The target is a phosphatidylethanolamine-binding protein from Acetobacteraceae, or possibly one domain of it. The binding site combines a hydrophobic patch on a short helix with neighboring strands and loops that carry many acidic side chains and two arginines.

Target sequence: MGVMTVTLAMAPGPGFPEGSPAHRYILALALDGDGRPDAPAWIADEEPWPAMRIRPGETDIRGDVQYDEDSGWSLRFFNQADDRSDAPATGLTVHETLRPGAYVTVNEPEGEARSFRVVGVEAV

The starting design is an 82-residue minibinder: MIKTYTVTDPALAARILRAVRRGLDVLVREEFPLIPVEFERRGDSLVIIYDMSLVDPDDPDIDPWPEQKAFLRSVYKLAEAQ

Folding the sequences together gives this model.
């Protein structure tokens, strides 16, 4: 299965009781037969799986998807001036099949874990 | 730091192990001389045990993940080297 575009939007939580459609992550992910991120596909793919973080009032930042067997899935985001990351990785915890309406926990390094809702899964 | 990656697909694990037994793991070791590796069969799975300690020696802002991915991809390519 090829790489899909998975769009996440902030779900209701602390400080955002109705969520925030303007707080988004846009991720390129191959999904396995259960609709979860496919680690063997990630390893085999010589092309990066792009990620983008969108926050109101901030410049969108780009990065990529990472996998480690011990720490799981995460995103790293690049500096504007180069392809280096100055920030700790943003963790992704996938609890269920990634389909519209599913939830993903995002562990942002500067804050507490937050729920994001899958709002789209589309072929690239 | 010592890390592991487990190849759980039996067909892929068998192909990689066959390549290692034929000595083709030298291709990985020569491409990634700073990442020592061992291969351990565990049932129908293959555990890749590797040491990333030397990849990020003195720069805490350097993310070693691109090197880790390229290394693991090189191991996967042993399944195709036959």
């Amino acid at each position: 299965m090829g790489v899909m575009t998975v769009t996440l939007a902030m779900a209701p939580g602390p400080g955002f009781p109705e969520g925030s459609p303007a707080h988004r992550y846009i991720l390129a992910l191959a999904l396995d037969g259960d609709g979860r991120p496919d680690a063997p596909a990630w390893i085999a793919d010589e092309e990066p799986w792009p990620a983008m973080r969108i926050r109101p009032g901030e410049t969108d930042i780009r990065g990529d998807v990472q996998y480690d067997e011990d720490s799981g899935w995460s995103l790293r985001f690049f500096n504007q001036a180069d392809d280096r990351s100055d920030a700790p990785a943003t963790g992704l915890t996938v609890h269920e099949t990634l389909r519209p309406g599913a939830y993903v926990t995002v562990n942002e390094p500067e804050g507490e874990a937050r729920s994001f809702r899958v709002v789209g899964v589309e072929a690239v | 730091m010592i890390k592991t990656y487990t190849v759980t697909d039996p067909a892929l694990a068998a192909r990689i192990l066959r390549a290692v037994r034929r000595g083709l793991d030298v291709l990985v070791r020569e491409e990634f001389p700073l990442i020592p590796v061992e291969f351990e069969r565990r049932g129908d799975s293959l555990v890749i045990i590797y040491d990333m300690s030397l990849v990020d020696p003195d720069d805490p802002d350097i993310d070693p993940w691109p090197e880790q991915k390229a290394f693991l991809r090189s191991v996967y390519k042993l399944a195709e080297a036959q």

All structures and binding effects here are computed predictions, not laboratory measurements. Each variant is built on the best design so far, and its mutations carry forward only if it improves on that design.

## Variant 1: L54G, Y76F

The binder's Tyr76, on helix 3, rests against the target's Pro40 and Ile43, while loop residue Leu54 has no lasting contact. The variant is predicted to bind less strongly than the starting design. Its placement is uncertain, leaving the cause open.

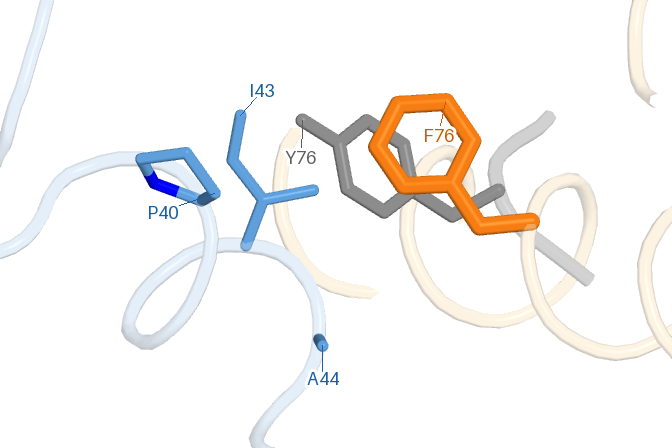
Y76F overlaid on the earlier pose, with the old side chain gray, the new one orange, and target Pro40, Ile43 and Ala44 blue. The close-ups each come from a single predicted structure, whose polar contacts are dashed; the text follows the consensus of the predictions, so the two can differ.

## Variant 2: Y5H, D59F

These mutations replace the binder's Tyr5, which lies on strand 1 against target Ile43 and Tyr67, and its Asp59, which grazes target Arg84. The predicted outcome is a decline in binding. No reliable pose emerges, but the smaller, more polar histidine may cover the hydrophobic patch poorly.

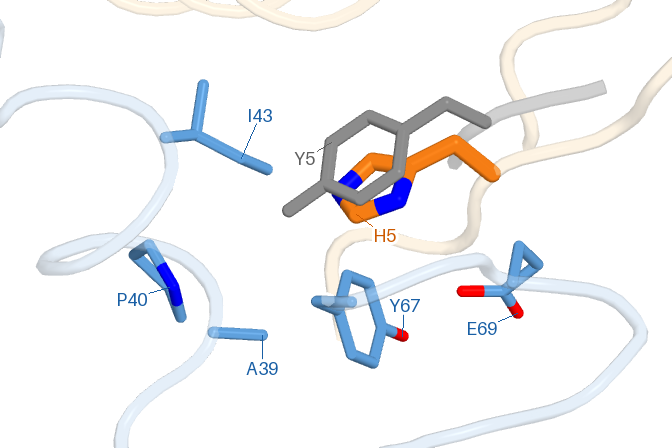
Y5H beside target Ile43 and Tyr67.

## Variant 3: K3H, K69Y

Binder Lys3 forms a salt bridge with target Asp68. On helix 3, binder Lys69 hydrogen-bonds to the target backbone at Trp42, Asp45 and Glu47. The variant is expected to lose affinity. Its pose is unresolved, though tyrosine seems a poor substitute for an ammonium group that can serve several backbone carbonyls at once.

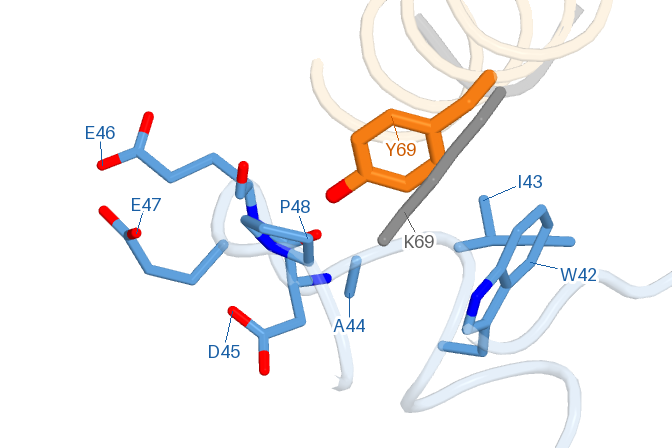
K69Y overlaid on the earlier pose, near target Trp42, Asp45 and Glu47.

## Variant 4: Q68R, K69Y

K69Y now accompanies a mutation of binder Gln68, which hydrogen-bonds to target Asp68. Modelled binding is weaker than for the starting design. The new contacts are unclear, but losing Lys69's backbone bonds is again a plausible cost.

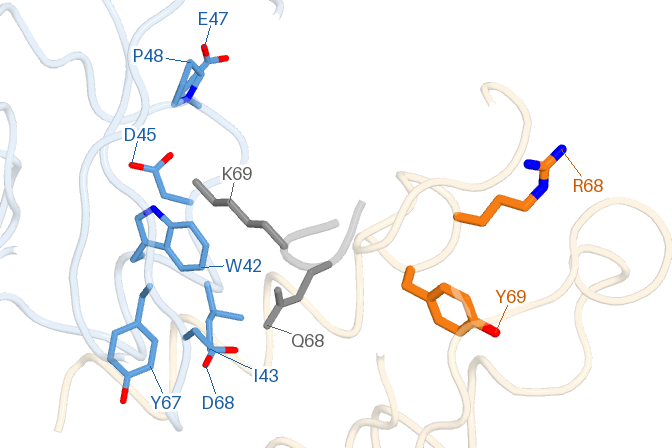
Q68R and K69Y overlaid on the earlier pose, near target Trp42 and Asp68.

## Variant 5: L54G, W65F, Y76F

Variant 1's mutations return with a change to binder Trp65, which sits on helix 3 against target Gln66 and Ala89. The computed result is an improvement, making this the best design so far.

Binder Phe65 keeps the contact with target Gln66, and binder Phe76 still covers target Pro40 and Ile43. Only W65F separates this from variant 1, so it makes the difference in this background, perhaps because the smaller ring fits more easily.

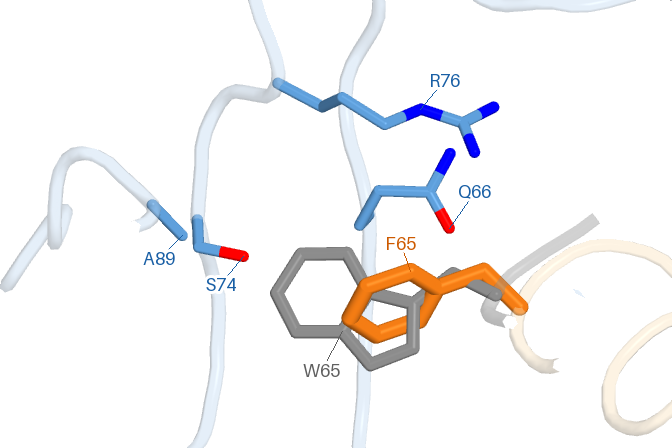
W65F beside target Gln66, Arg76 and Ala89.

## Variant 6: F65S, F76Q

Both new binder phenylalanines become polar residues, removing the rings that meet target Gln66, Pro40 and Ile43. The variant is predicted to lose much of its affinity. It cannot be placed reliably, which suggests that at least one site needs nonpolar bulk.

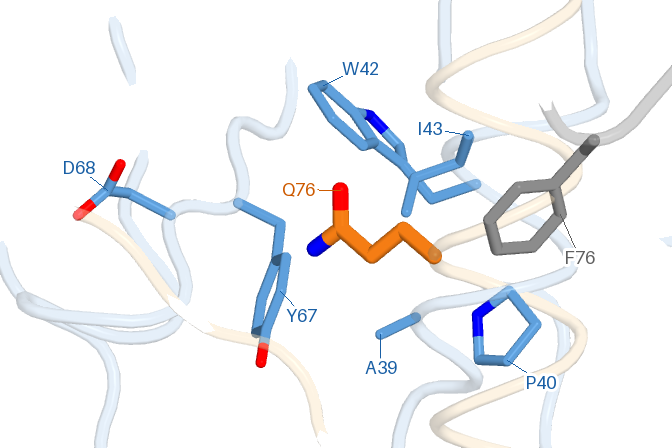
F76Q overlaid on the earlier pose, near target Pro40 and Ile43.

## Variant 7: Y5L, I49P

Binder Tyr5 leans on target Ile43, while binder Ile49, in strand 3, makes no regular target contact. The variant is modelled to bind far less strongly than the best design so far. No clear pose results. Proline, lacking a backbone NH, may disrupt the sheet, and leucine may fail to replace the ring.

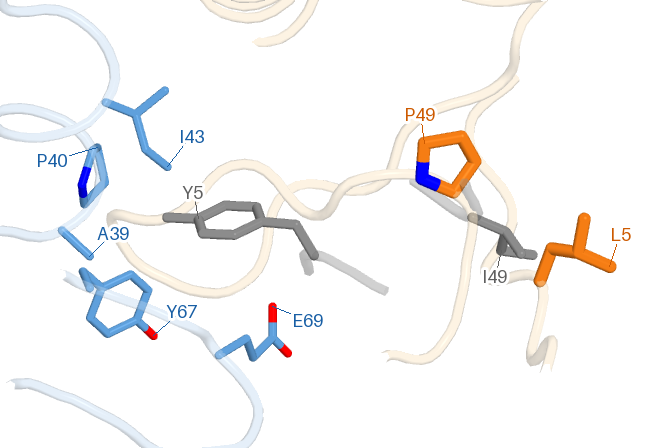
Y5L and I49P overlaid on the earlier pose, with target Ile43 and Tyr67.

## Variant 8: D58N, P66Q

The binder changes at Asp58, a loop residue with no lasting target contact, and at Pro66, which brushes target Arg76 from helix 3. Predicted binding improves greatly, and both mutations carry forward.

The binder's Asn58 has no partner, its Gln66 only skims target Asp64 and Arg76, and its Thr4 gains a hydrogen bond to target Glu69. These contacts hardly explain so large a gain. Shedding a negative charge near an acidic target may help, as may removing a proline from the helix.

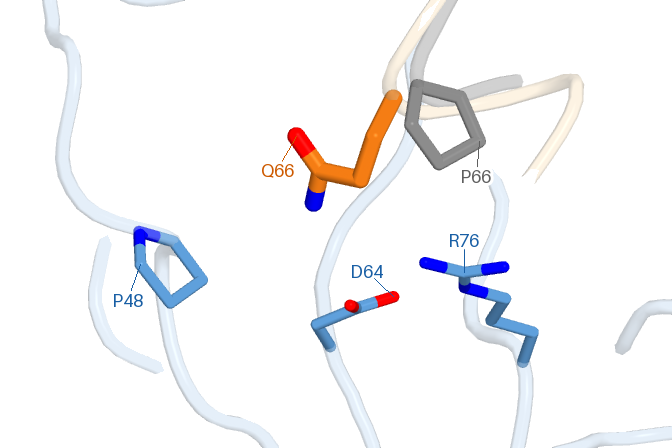
P66Q beside target Asp64 and Arg76.

## Variant 9: E38R, Q68K, A79G

Of these binder residues, only Gln68 engages the target, through its hydrogen bond to Asp68. The variant is expected to lose a great deal of affinity. Yet binder Lys68 forms a salt bridge with target Asp68 and a hydrogen bond to the backbone of target Tyr67. The cost may lie within the binder, where Gly79 could loosen helix 3 or Arg38 could disturb strand 2.

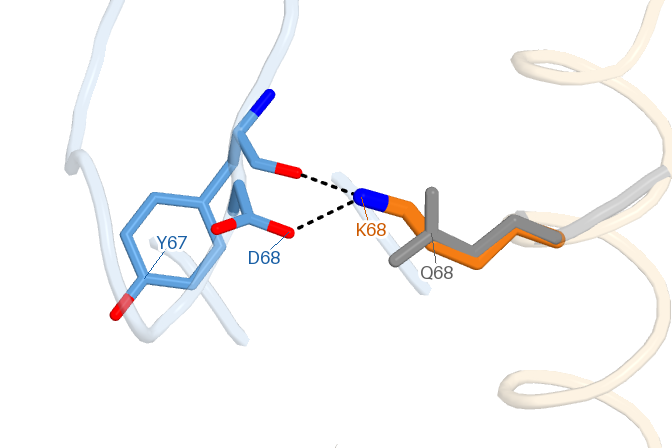
Q68K beside target Tyr67 and Asp68.

## Variant 10: Y5M, F76L

The binder's Tyr5 and Phe76 together cover target Pro40, Ile43 and Tyr67. With both replaced, computed binding is far weaker. Binder Met5 makes only glancing contacts, and Leu76 holds target Ile43 but loses Pro40. Hydrophobicity alone seems insufficient, and the patch may need the breadth of a ring.

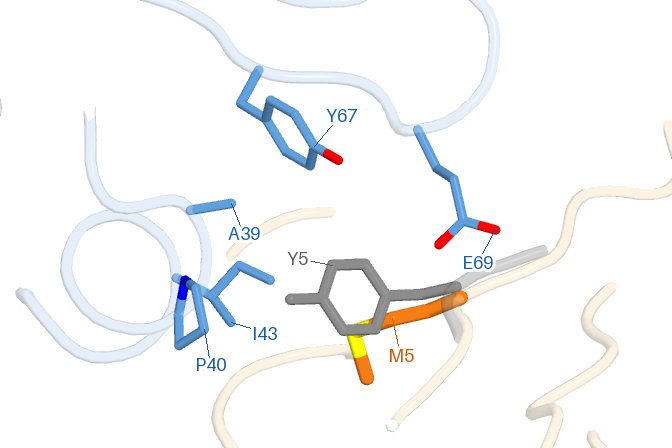
Y5M beside target Ile43, Tyr67 and Glu69.

## Variant 11: Y5H, D63W

Histidine again replaces binder Tyr5 on the hydrophobic patch, while tryptophan replaces the binder's loop residue Asp63, the salt-bridge partner of target Arg76. The result is a steep predicted decline. The pose is uncertain, and either poorer packing or the missing charge pair could be responsible.

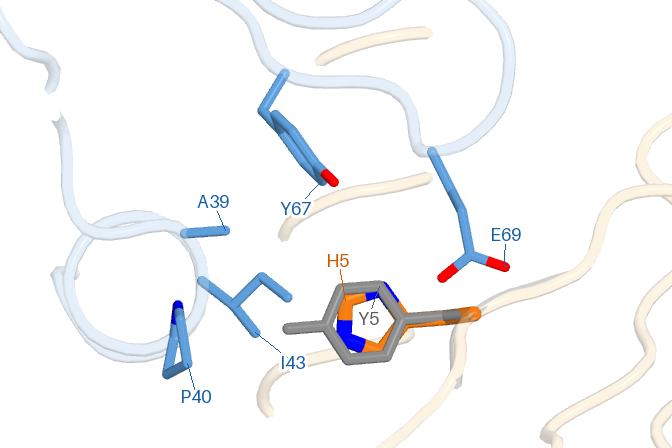
Y5H overlaid on the earlier pose, near target Ile43 and Tyr67.

## Variant 12: P36E, Q68K

Binder Gln68, the partner of target Asp68, again becomes lysine, this time with a mutation at Pro36, a strand 2 residue without regular target contact. The variant is predicted to gain affinity and becomes the best design so far.

Binder Lys68 again bonds to target Asp68 and the Tyr67 backbone, while binder Glu36 finds no target partner. A positive charge plausibly suits this acidic spot, although Glu36 may contribute. Variant 9's loss now looks more likely to stem from E38R or A79G.

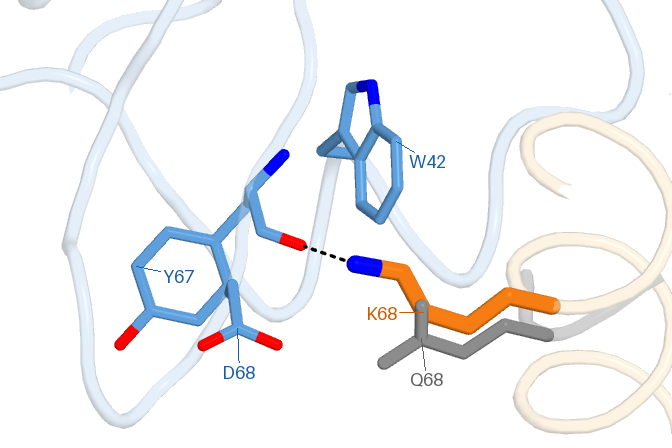
Q68K beside target Trp42, Tyr67 and Asp68.

## Variant 13: T4I, T6R, P57E

On strand 1, binder Thr4 and Thr6 both hydrogen-bond to target Glu69, while binder Pro57 makes a backbone hydrogen bond to target Arg84. The variant is modelled to bind far less strongly. All those bonds disappear, and new ones, including binder Tyr50 to target Glu69, apparently cannot compensate. Small hydroxyl side chains seem well matched to this carboxylate.

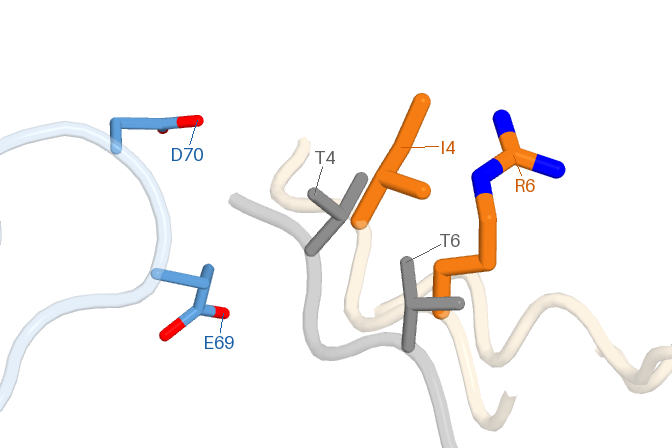
T4I and T6R beside target Glu69 and Asp70.

## Variant 14: I62M, L72R

These mutations alter binder Ile62, whose backbone bonds to target Arg84, and binder Leu72, which presses against target Ile43. Predicted binding declines sharply. There is no dependable pose, but putting arginine's charge against the hydrophobic patch is a likely cost.

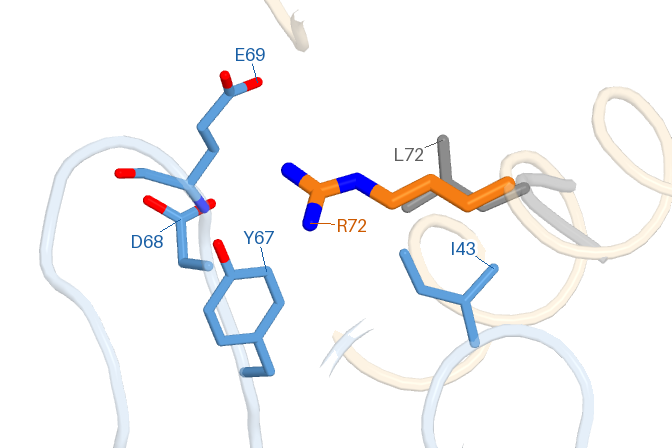
L72R beside target Ile43 and Tyr67.

## Variant 15: T4R, Y5H, D63Y

The binder's Thr4 bonds to target Glu69, its Tyr5 covers target Ile43 and Tyr67, and its Asp63 pairs with target Arg76. The variant is expected to lose affinity by a wide margin.

Binder Arg4 gains a salt bridge to target Asp70, and binder Tyr63 hydrogen-bonds to target Arg76. However, the binder's His5 scarcely reaches the patch, and its Phe65 and Phe76 lose packing. The new polar bonds probably do not repay those losses.

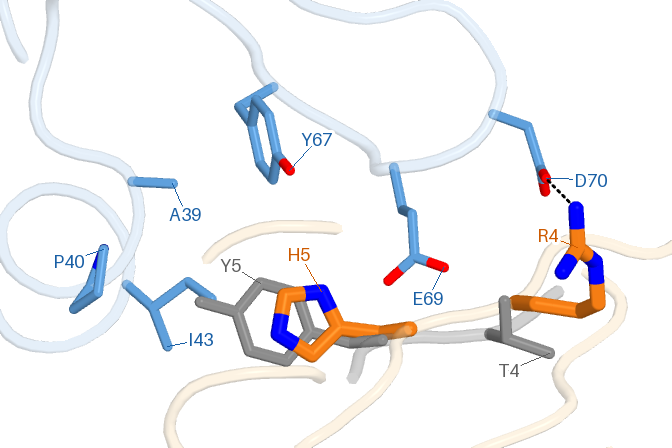
T4R and Y5H beside target Ile43, Tyr67, Glu69 and Asp70.

## Variant 16: T4V, N58D

Valine keeps the shape of binder Thr4, the partner of target Glu69, but lacks its hydroxyl. Binder Asn58, with no lasting contact, reverts to aspartate. Computed binding is far weaker than for the best design so far.

Binder Val4 only grazes target Glu69, and binder Thr6 loses its bonds to that residue too. The hydroxyl may help align strand 1, though the restored negative charge could also hurt.

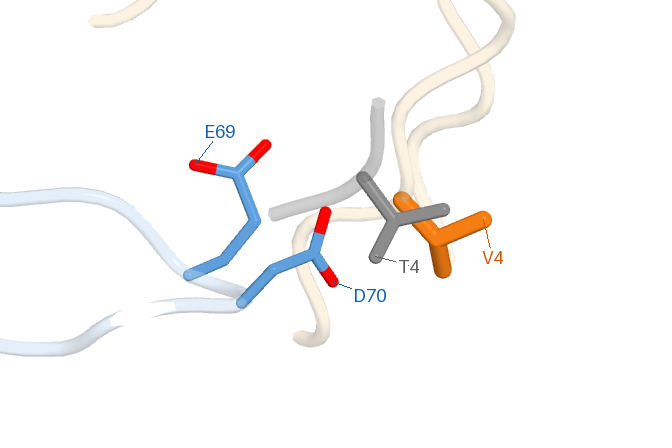
T4V beside target Glu69 and Asp70.

## Variant 17: N58W, D63L, F65L

Along with Asn58, the binder gives up Asp63, which pairs with target Arg76, and Phe65, which now lies against target Gln66 and Arg76. The predicted outcome is a large decline. The pose is unresolved, possibly because both the charge pairing and the ring packing around that arginine are gone.

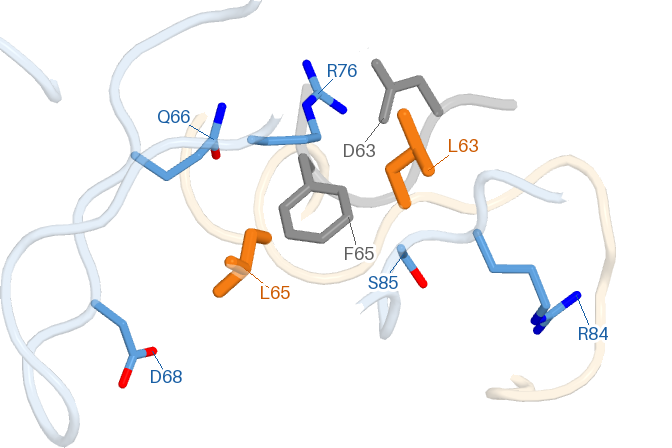
D63L and F65L near target Gln66, Arg76 and Arg84.

## Variant 18: T6E, F65E

Glutamate replaces binder Thr6, bonded to target Glu69, and binder Phe65, resting on target Gln66 and Arg76. The variant is predicted to lose much of its affinity. The binder's Glu6 keeps only the backbone bond, its Thr4 lets go of target Glu69, and its Glu65 makes little contact. Charge repulsion and lost packing are both plausible causes.

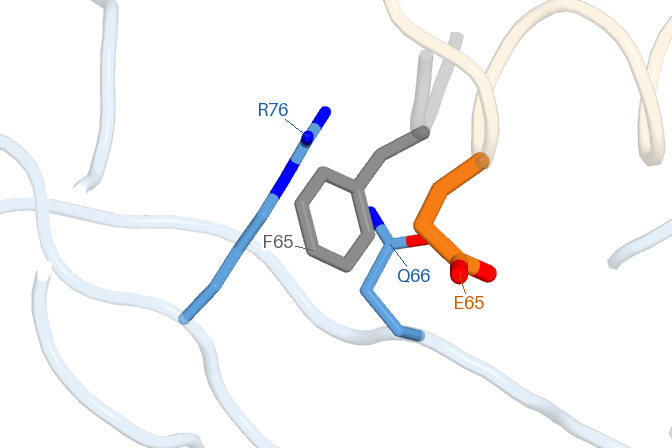
F65E beside target Gln66 and Arg76.

## Variant 19: K3R, D59P, R73P

Binder Lys3 pairs with target Asp68, and binder Asp59 brushes target Arg84. The binder's Arg73 lies along target Ile43, bonding to the Ala44 backbone and forming a salt bridge with Glu46. The variant is modelled to bind far less strongly. No reliable pose emerges. Proline at position 73 cannot make those bonds and may also kink helix 3.

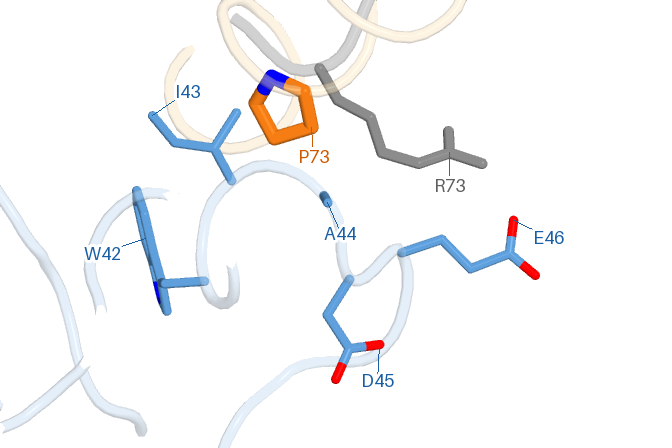
R73P overlaid on the earlier pose, near target Ile43, Ala44 and Glu46.

## What this target wants

The best design overall is variant 12, carrying P36E, L54G, D58N, W65F, P66Q, Q68K and Y76F. It is predicted to bind far better than the starting design, with a confidently modelled interface.

Final sequence: MIKTYTVTDPALAARILRAVRRGLDVLVREEFPLIEVEFERRGDSLVIIYDMSGVDPNDPDIDPFQEKKAFLRSVFKLAEAQ

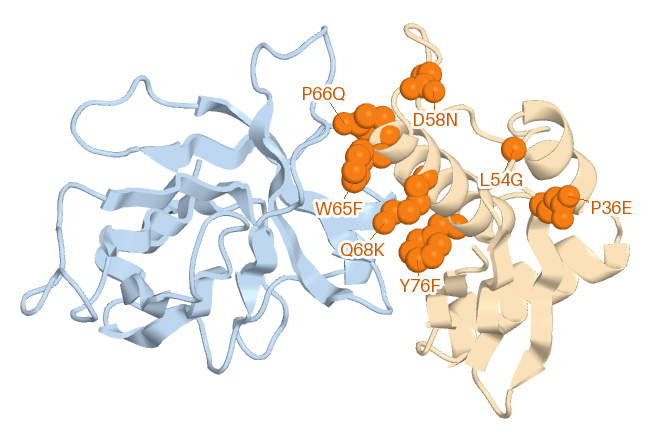
The final complex, with the target pale blue, the binder pale orange and the mutated side chains as orange spheres.

The predictions favor covering the target's Pro40, Ile43 and Tyr67 with broad aromatic rings at binder positions 5 and 76 and leucine at 72. At binder position 65, phenylalanine is preferred to tryptophan against target Gln66 and Arg76.

Around that packing, they favor matched polar groups. The binder's Lys3 and Lys68 pair with target Asp68, its Thr4 and Thr6 hold target Glu69, and its Gln66 bonds to target Asp64 in the final model. Binder Lys69 and Arg73 grip the target backbone near the end of the short helix, with Arg73 also pairing with target Glu46. The binder's loop offers Asp63 to target Arg76 and backbone hydrogen bonds to target Arg84.

Because mutations come in groups, most single-position preferences remain inferences. With that caution, the predictions argue against shrinking Tyr5, replacing Lys69 or Asp63, removing the strand 1 threonines, putting polar side chains at the binder's hydrophobic contacts, and placing proline or glycine within its helices and strands.